# Minibinder substitutions against a Myxococcota acyl-CoA thioesterase

The binder covered an exposed β-strand edge and a neighbouring loop on the target, an acyl-CoA thioesterase from Myxococcota. It was a 72-residue minibinder whose second strand paired with that edge, with a loop and its third helix lying alongside. All structures and outcomes here were computed, and none was tested experimentally.

Target: METSGFAITVELPVLWGDMDALGHVNNAVYARWLEEARIRYFERVAPFEPDGVGPILAHQAIDFRLPVVYPDRVTVGVRVSRVGTTSLTLAYQVRSEAAAAVVVDAQSVIVLYDYAKGGKVPIADNLRARIEQLEAASAVKTTT

Starting binder: RLLEATYPKPDGTARVVQFFPGFGGDDDDVSEELKKFSDEELSELFVERINQKNGDVSHEEMLAFLREKANQ

Folding the sequences together gives this model.
Amino acid sequence: METSGFAITVELPVLWGDMDALGHVNNAVYARWLEEARIRYFERVAPFEPDGVGPILAHQAIDFRLPVVYPDRVTVGVRVSRVGTTSLTLAYQVRSEAAAAVVVDAQSVIVLYDYAKGGKVPIADNLRARIEQLEAASAVKTTT
Amino acid sequence: RLLEATYPKPDGTARVVQFFPGFGGDDDDVSEELKKFSDEELSELFVERINQKNGDVSHEEMLAFLREKANQ
Repeated sequence: METSGFAITVELPVLWGDMDALGHVNNAVYARWLEEARIRYFERVAPFEPDGVGPILAHQAIDFRLPVVYPDRVTVGVRVSRVGTTSLTLAYQVRSEAAAAVVVDAQSVIVLYDYAKGGKVPIADNLRARIEQLEAASAVKTTT
Repeated sequence: RLLEATYPKPDGTARVVQFFPGFGGDDDDVSEELKKFSDEELSELFVERINQKNGDVSHEEMLAFLREKANQ
């Protein structure tokens, strides 16, 4: 599965129950796939603080190129394209094994949020550095 | 609260844009400024901007647009 240029990739099965009455994967399922990849990214760069600090979605754009149909497997690639003061911009690509093609491109903005206190949290210098290091490492891997 | 618009592209693909106005990214005051709008007003402004930009509007651009409208 070709998802070069993405620091984190996740393989997910397409389930029969993911399809809607029109015989294609429901659009809400794509958002869940993006979320899974996003959480895996966060887990890699922010080893856990259990006290309710985590990403929260502020904005998402999803470009649907091809429908996905059961049976299939998808690979979701995710990378950070920008680190703000309290936010991250993530870029995604979803590839279908059955179609041998990119079926979705997406972008999201997440905010680092303290759910217990109910406020945005600045991205600490060490988190910023870990993201930058992960992205630099994945860029080297994508050079021929 | 979720704002959502679908923009069909000329090549037959589609873009769905979702915006959660309660979370303004790096700008601290945007969500409070937007509380003056009803859900319907926000949705109309959101769809208007998506159409103006042919679906090509960043989170920061959308926030700036909505903030400008809130201050008129």

Each mutant was made from, and compared with, the best design so far, called the reference. Substitutions always refer to the binder. Both chains began with a histidine at position 59.

1. Lys9Tyr/His59Phe. Binder Lys9, in the first strand, formed a salt bridge with target Asp63, and binder His59, in the third helix, rested on target His59 and Val109. The prediction: a better binder, which became the reference. Tyr9 hydrogen-bonded to Asp63, while Phe59 also reached target Ala58. A larger, less polar ring may have suited that patch, but neither substitution was tried alone.

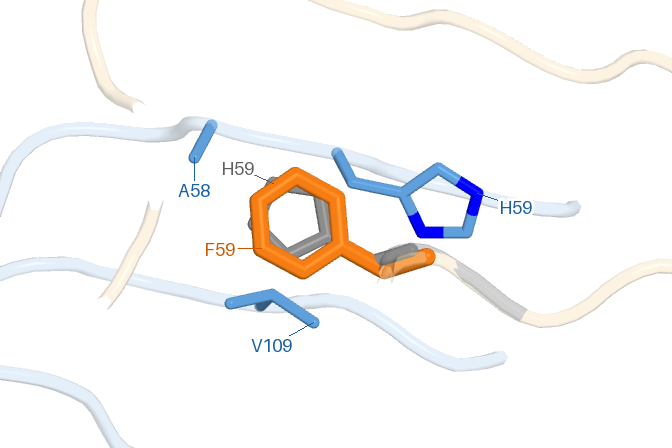
Binder His59Phe beside target Ala58, His59 and Val109, with the old side chain gray, the new one orange and target residues blue. Dashes in these pictures mark polar contacts in a single prediction; the description keeps to bonds found in a majority of the models.

2. Phe59Tyr. The phenylalanine lay against target Ala58, His59 and Val109. Binding was expected to stay level with the reference, which was retained. Tyrosine covered the same residues, and its hydroxyl found no partner on the target.

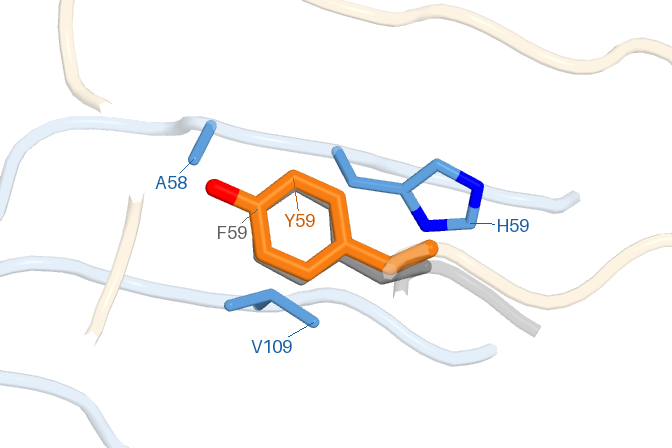
Binder Phe59Tyr with target Ala58, His59 and Val109.

3. Phe19Met. Binder Phe19, in the pairing strand, packed against target His59. One would have expected this mutant to bind more tightly, and it became the reference. Met19 kept that contact, and the backbone of binder Phe23 gained a hydrogen bond to target Lys120. The flexible methionine may have let the adjoining loop settle differently.

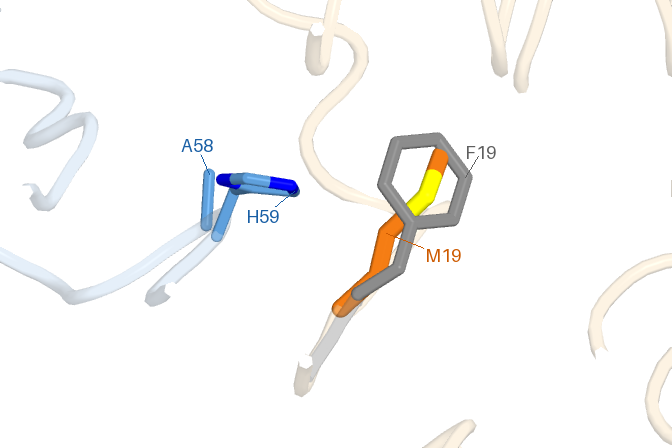
Binder Phe19Met with target Ala58 and His59.

4. Phe23Tyr/Asp28Tyr. In the binder loop, Phe23 sat on target Ile56, Val111 and Tyr113 and bonded through its backbone to Lys120, which binder Asp28 only grazed. The computed result: no change in binding, and the reference stood. Tyr23 exchanged Val111 for target Ala58, and Tyr28 remained marginal, so the interface changed little.

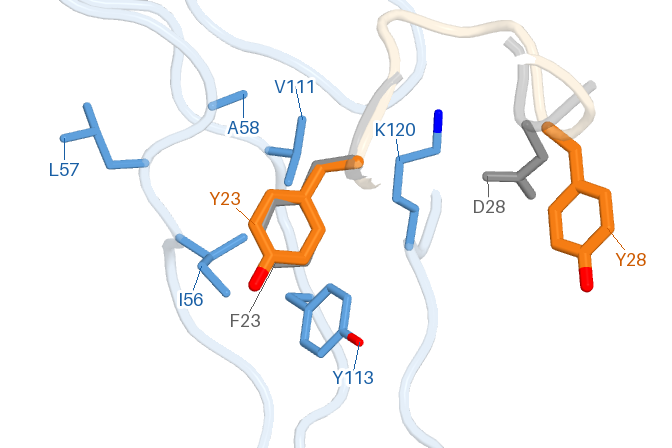
Binder Phe23Tyr/Asp28Tyr with target Ile56, Leu57, Ala58, Val111, Tyr113 and Lys120.

5. Thr13Val/Phe59Thr. Binder Thr13, in the pairing strand, touched target Arg65, and Phe59 covered target Ala58, His59 and Val109. Binding was expected to fall sharply, so the pair was dropped. Val13 still touched Arg65. Thr59 hydrogen-bonded to target His59 but no longer reached Ala58, and binder Tyr9 lost its bond to target Asp63. Removing the ring was a plausible cause, though not isolated.

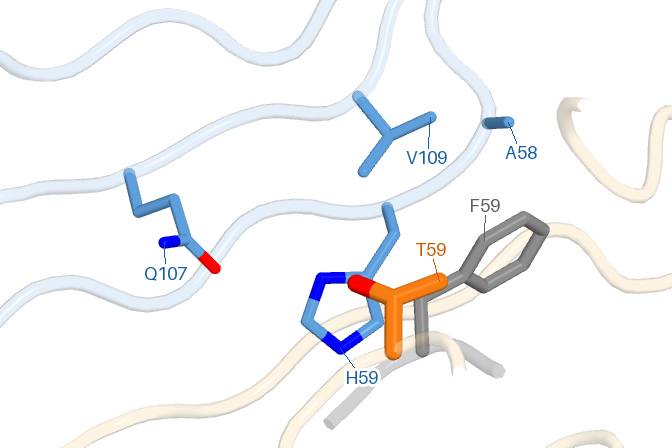
Binder Phe59Thr with target Ala58, His59, Gln107 and Val109.

6. Arg15Thr/Phe59Tyr. Binder Arg15, in the pairing strand, lay against target Asp63 in a salt bridge, while Phe59 occupied its usual patch. This mutant was predicted to bind far more weakly and was discarded. Thr15 replaced the salt bridge with a hydrogen bond, and the bonds from binder Tyr9 to Asp63 and from binder Gly25 to target Thr86 disappeared. Tyr59 kept the ring contacts and had been neutral earlier, which pointed to the loss of the long, positive arginine.

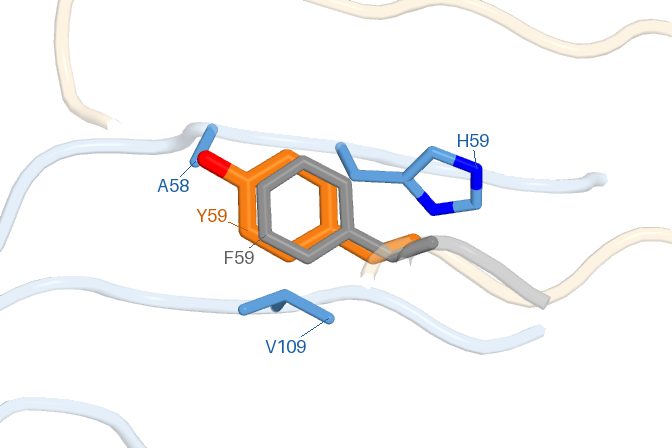
Binder Phe59Tyr with target Ala58, His59 and Val109.

7. Ala14Ser/Lys35Ala. Binder Ala14 paired through its backbone with target Phe64, whereas Lys35, in the first helix, had no lasting contact with the target. The modelled outcome: unchanged binding, and the same reference. Ser14 kept the pairing and Ala35 stayed clear, suggesting that neither side chain contributed much.

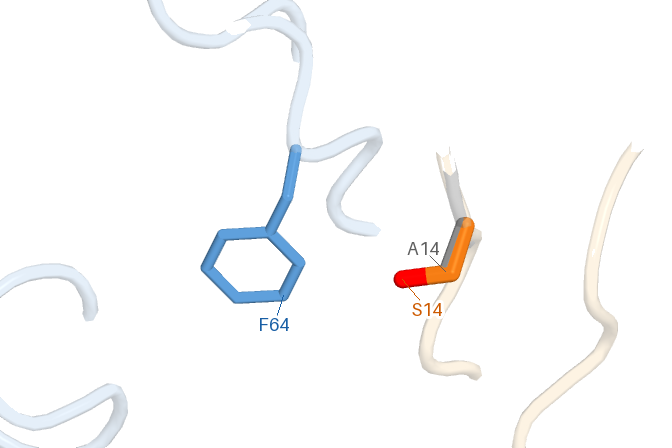
Binder Ala14Ser with target Phe64.

8. Met19Val/Phe59Thr. Binder Met19 and Phe59 both pressed on target His59, with Phe59 also covering Ala58 and Val109. Predicted binding dropped steeply, and the reference was kept. Val19 only brushed Ala58 and His59, Thr59 retained just His59, and binder Asp26 let go of target Thr85. New hydrogen bonds from binder Gln18 to target Gln60 and from the binder Val57 backbone to target His59 did not compensate. Both shorter side chains probably left the patch underpacked.

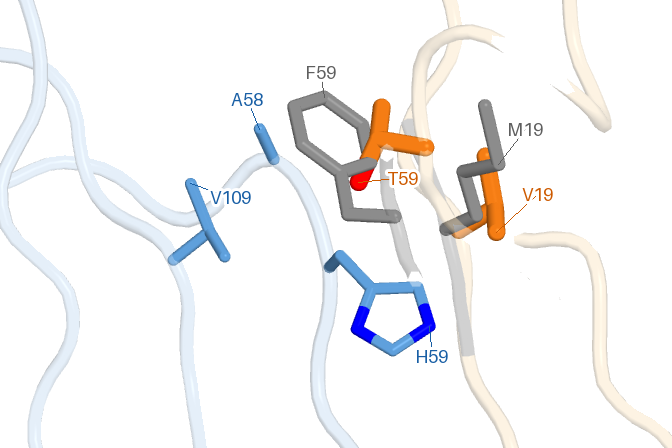
Binder Met19Val/Phe59Thr with target Ala58, His59 and Val109.

9. Asp27Ser/Phe59Tyr. Binder Asp27, in the loop, made slight contact with target Lys120, and Phe59 lay on target Ala58, His59 and Val109. Tighter binding was expected, and this mutant became the reference. The Ser27 backbone hydrogen-bonded to Lys120, and Tyr59 preserved the ring contacts. Binder Tyr9 now packed against target Asp63, while binder Phe20 left target Leu57. Since Phe59Tyr alone had been neutral on an earlier reference, serine was the likelier source of the gain, perhaps by repositioning the loop.

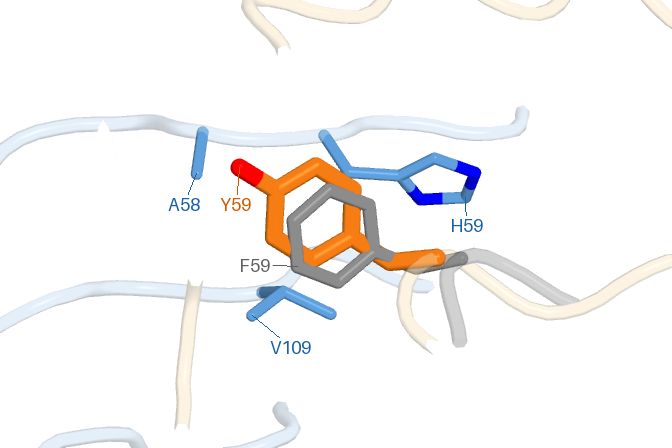
Binder Phe59Tyr with target Ala58, His59 and Val109.

10. Phe23Trp. Binder Phe23 now rested on target Ile56, Ala58 and Tyr113, its backbone bonded to Lys120. The prediction: no change in binding, so phenylalanine stayed. Tryptophan made the same contacts, and its extra bulk apparently added nothing.

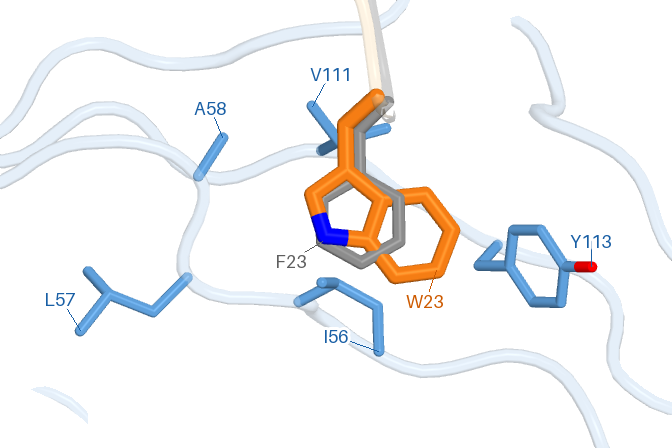
Binder Phe23Trp with target Ile56, Leu57, Ala58, Val111 and Tyr113.

11. Gly25Asp. The backbone of this loop glycine hydrogen-bonded to target Thr86 and Lys120. Binding was expected to decrease, and the substitution was not kept. Asp25 held only Lys120. Binder Phe23 shifted from target Ala58 to Val111, its Lys120 bond passed to binder Gly24, and binder Asp26 lost target Gly84. The loop may have needed glycine's small size or backbone freedom.

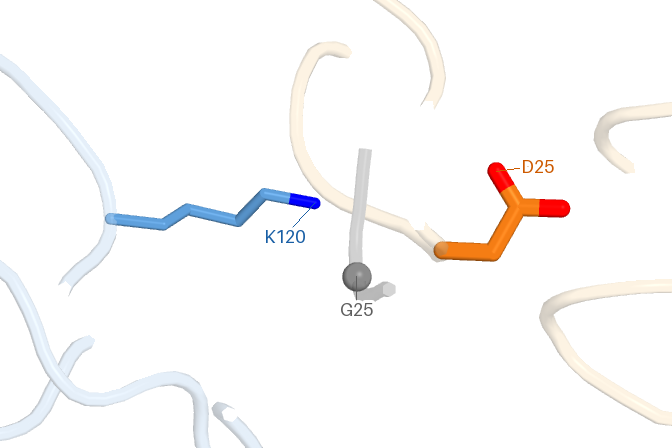
Binder Gly25Asp with target Lys120, the old binder laid onto the new pose.

12. Val17Ile. Binder Val17, in the pairing strand, touched target His59. One would have expected the mutant to bind just as tightly as the reference, which remained in place. Isoleucine, likewise branched and suited to strands, made the same contact and no new one.

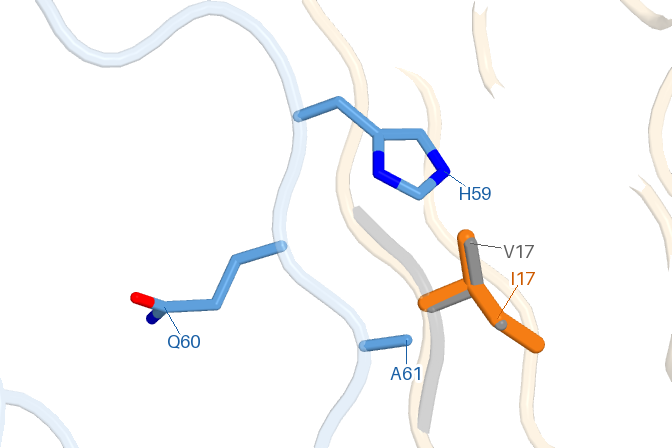
Binder Val17Ile with target His59, Gln60 and Ala61.

13. Phe20Ser. Binder Phe20 paired through its backbone with target Ala58. The computed result: comparable binding, with no change of reference. Serine preserved the pairing, and the ring was probably dispensable because it no longer packed on the target.

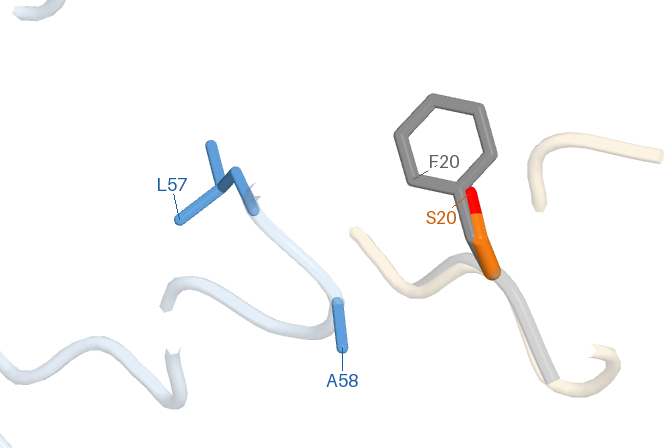
Binder Phe20Ser with target Leu57 and Ala58.

14. Gln18Leu/Gly25Tyr. Binder Gln18 paired with the backbone of target Gln60, and Gly25 bonded to target Thr86 and Lys120. Binding was expected to decrease greatly, and the mutant was set aside. Leu18 kept the pairing. Tyr25 lay against target Arg82 and hydrogen-bonded to it, but gave up both of glycine's bonds. As with Gly25Asp, a side chain here seemed to disturb the loop, although Leu18 may have contributed.

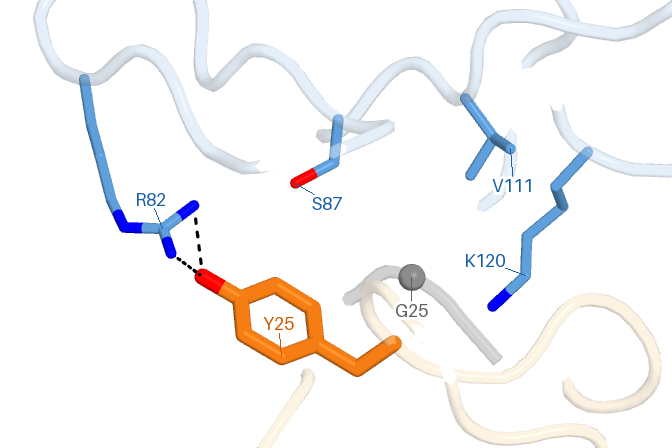
Binder Gly25Tyr with target Arg82, Ser87, Val111 and Lys120.

15. Phe23Trp/Val57Ile. Binder Phe23 sat on target Ile56, Ala58 and Tyr113, while binder Val57, in a loop, skimmed target His59. The mutant was predicted to bind about as tightly, and the reference stood. Trp23 also reached target Val111 and Ile57 remained peripheral, so wider coverage brought no evident benefit.

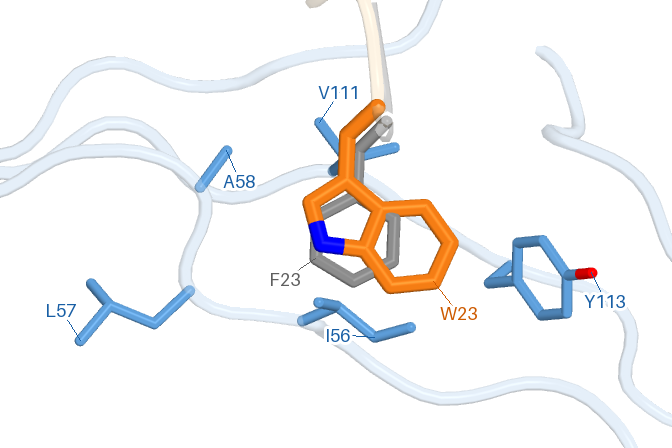
Binder Phe23Trp with target Ile56, Leu57, Ala58, Val111 and Tyr113.

16. Phe23Met/Tyr59Ala. Binder Phe23 covered target Ile56, Ala58 and Tyr113, and Tyr59 covered target Ala58, His59 and Val109. The prediction: a far worse binder, which was not kept. Met23 retained the old contacts and added target Val111. Ala59 touched only His59, and binder Tyr9 stopped packing on target Asp63. The missing ring at 59 was the likelier cause, though neither substitution was isolated.

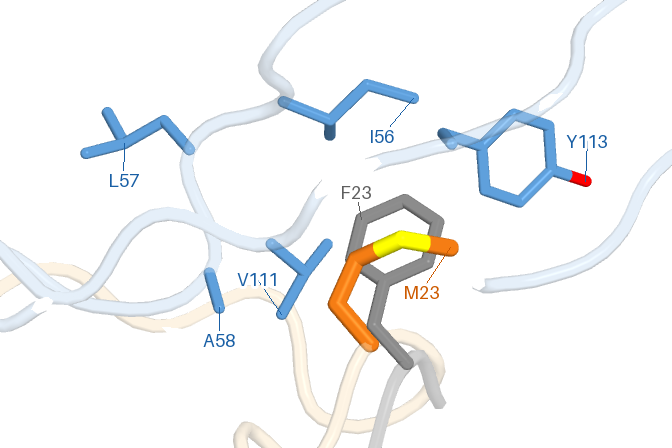
Binder Phe23Met with target Ile56, Leu57, Ala58, Val111 and Tyr113.

The best design was mutant 9, which carried Lys9Tyr/Phe19Met/Asp27Ser/His59Tyr relative to the start. It was predicted to bind far better than the starting binder, with a confidently modelled interface.

Final binder: RLLEATYPYPDGTARVVQMFPGFGGDSDDVSEELKKFSDEELSELFVERINQKNGDVSYEEMLAFLREKANQ

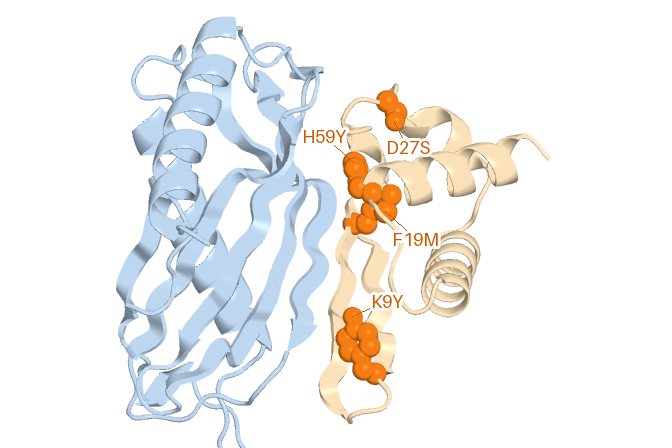
The final complex, with the target pale blue, the binder pale orange and side chains differing from the start as orange spheres.

## What the predictions favored

The predictions favored a strand paired with the target edge through binder positions 14, 16, 18 and 20, with serine tolerated at 14 and 20. Around target His59 they favored Met19, valine or isoleucine at 17, and phenylalanine or tyrosine at 59. Target Asp63 was best served by binder Arg15, accompanied by Tyr9.

In the binder loop, any of the aromatic side chains tried at 23 suited the patch around target Ile56 and Tyr113, while Gly25 and Ser27 offered backbone bonds to target Lys120. Binder Asp26, never varied, formed a salt bridge with target Arg82 and hydrogen bonds with Thr85, Thr86 and Ser87.

The changes to avoid were a side chain at binder position 25 and, on evidence from paired substitutions only, the loss of Arg15 or a small residue at 59.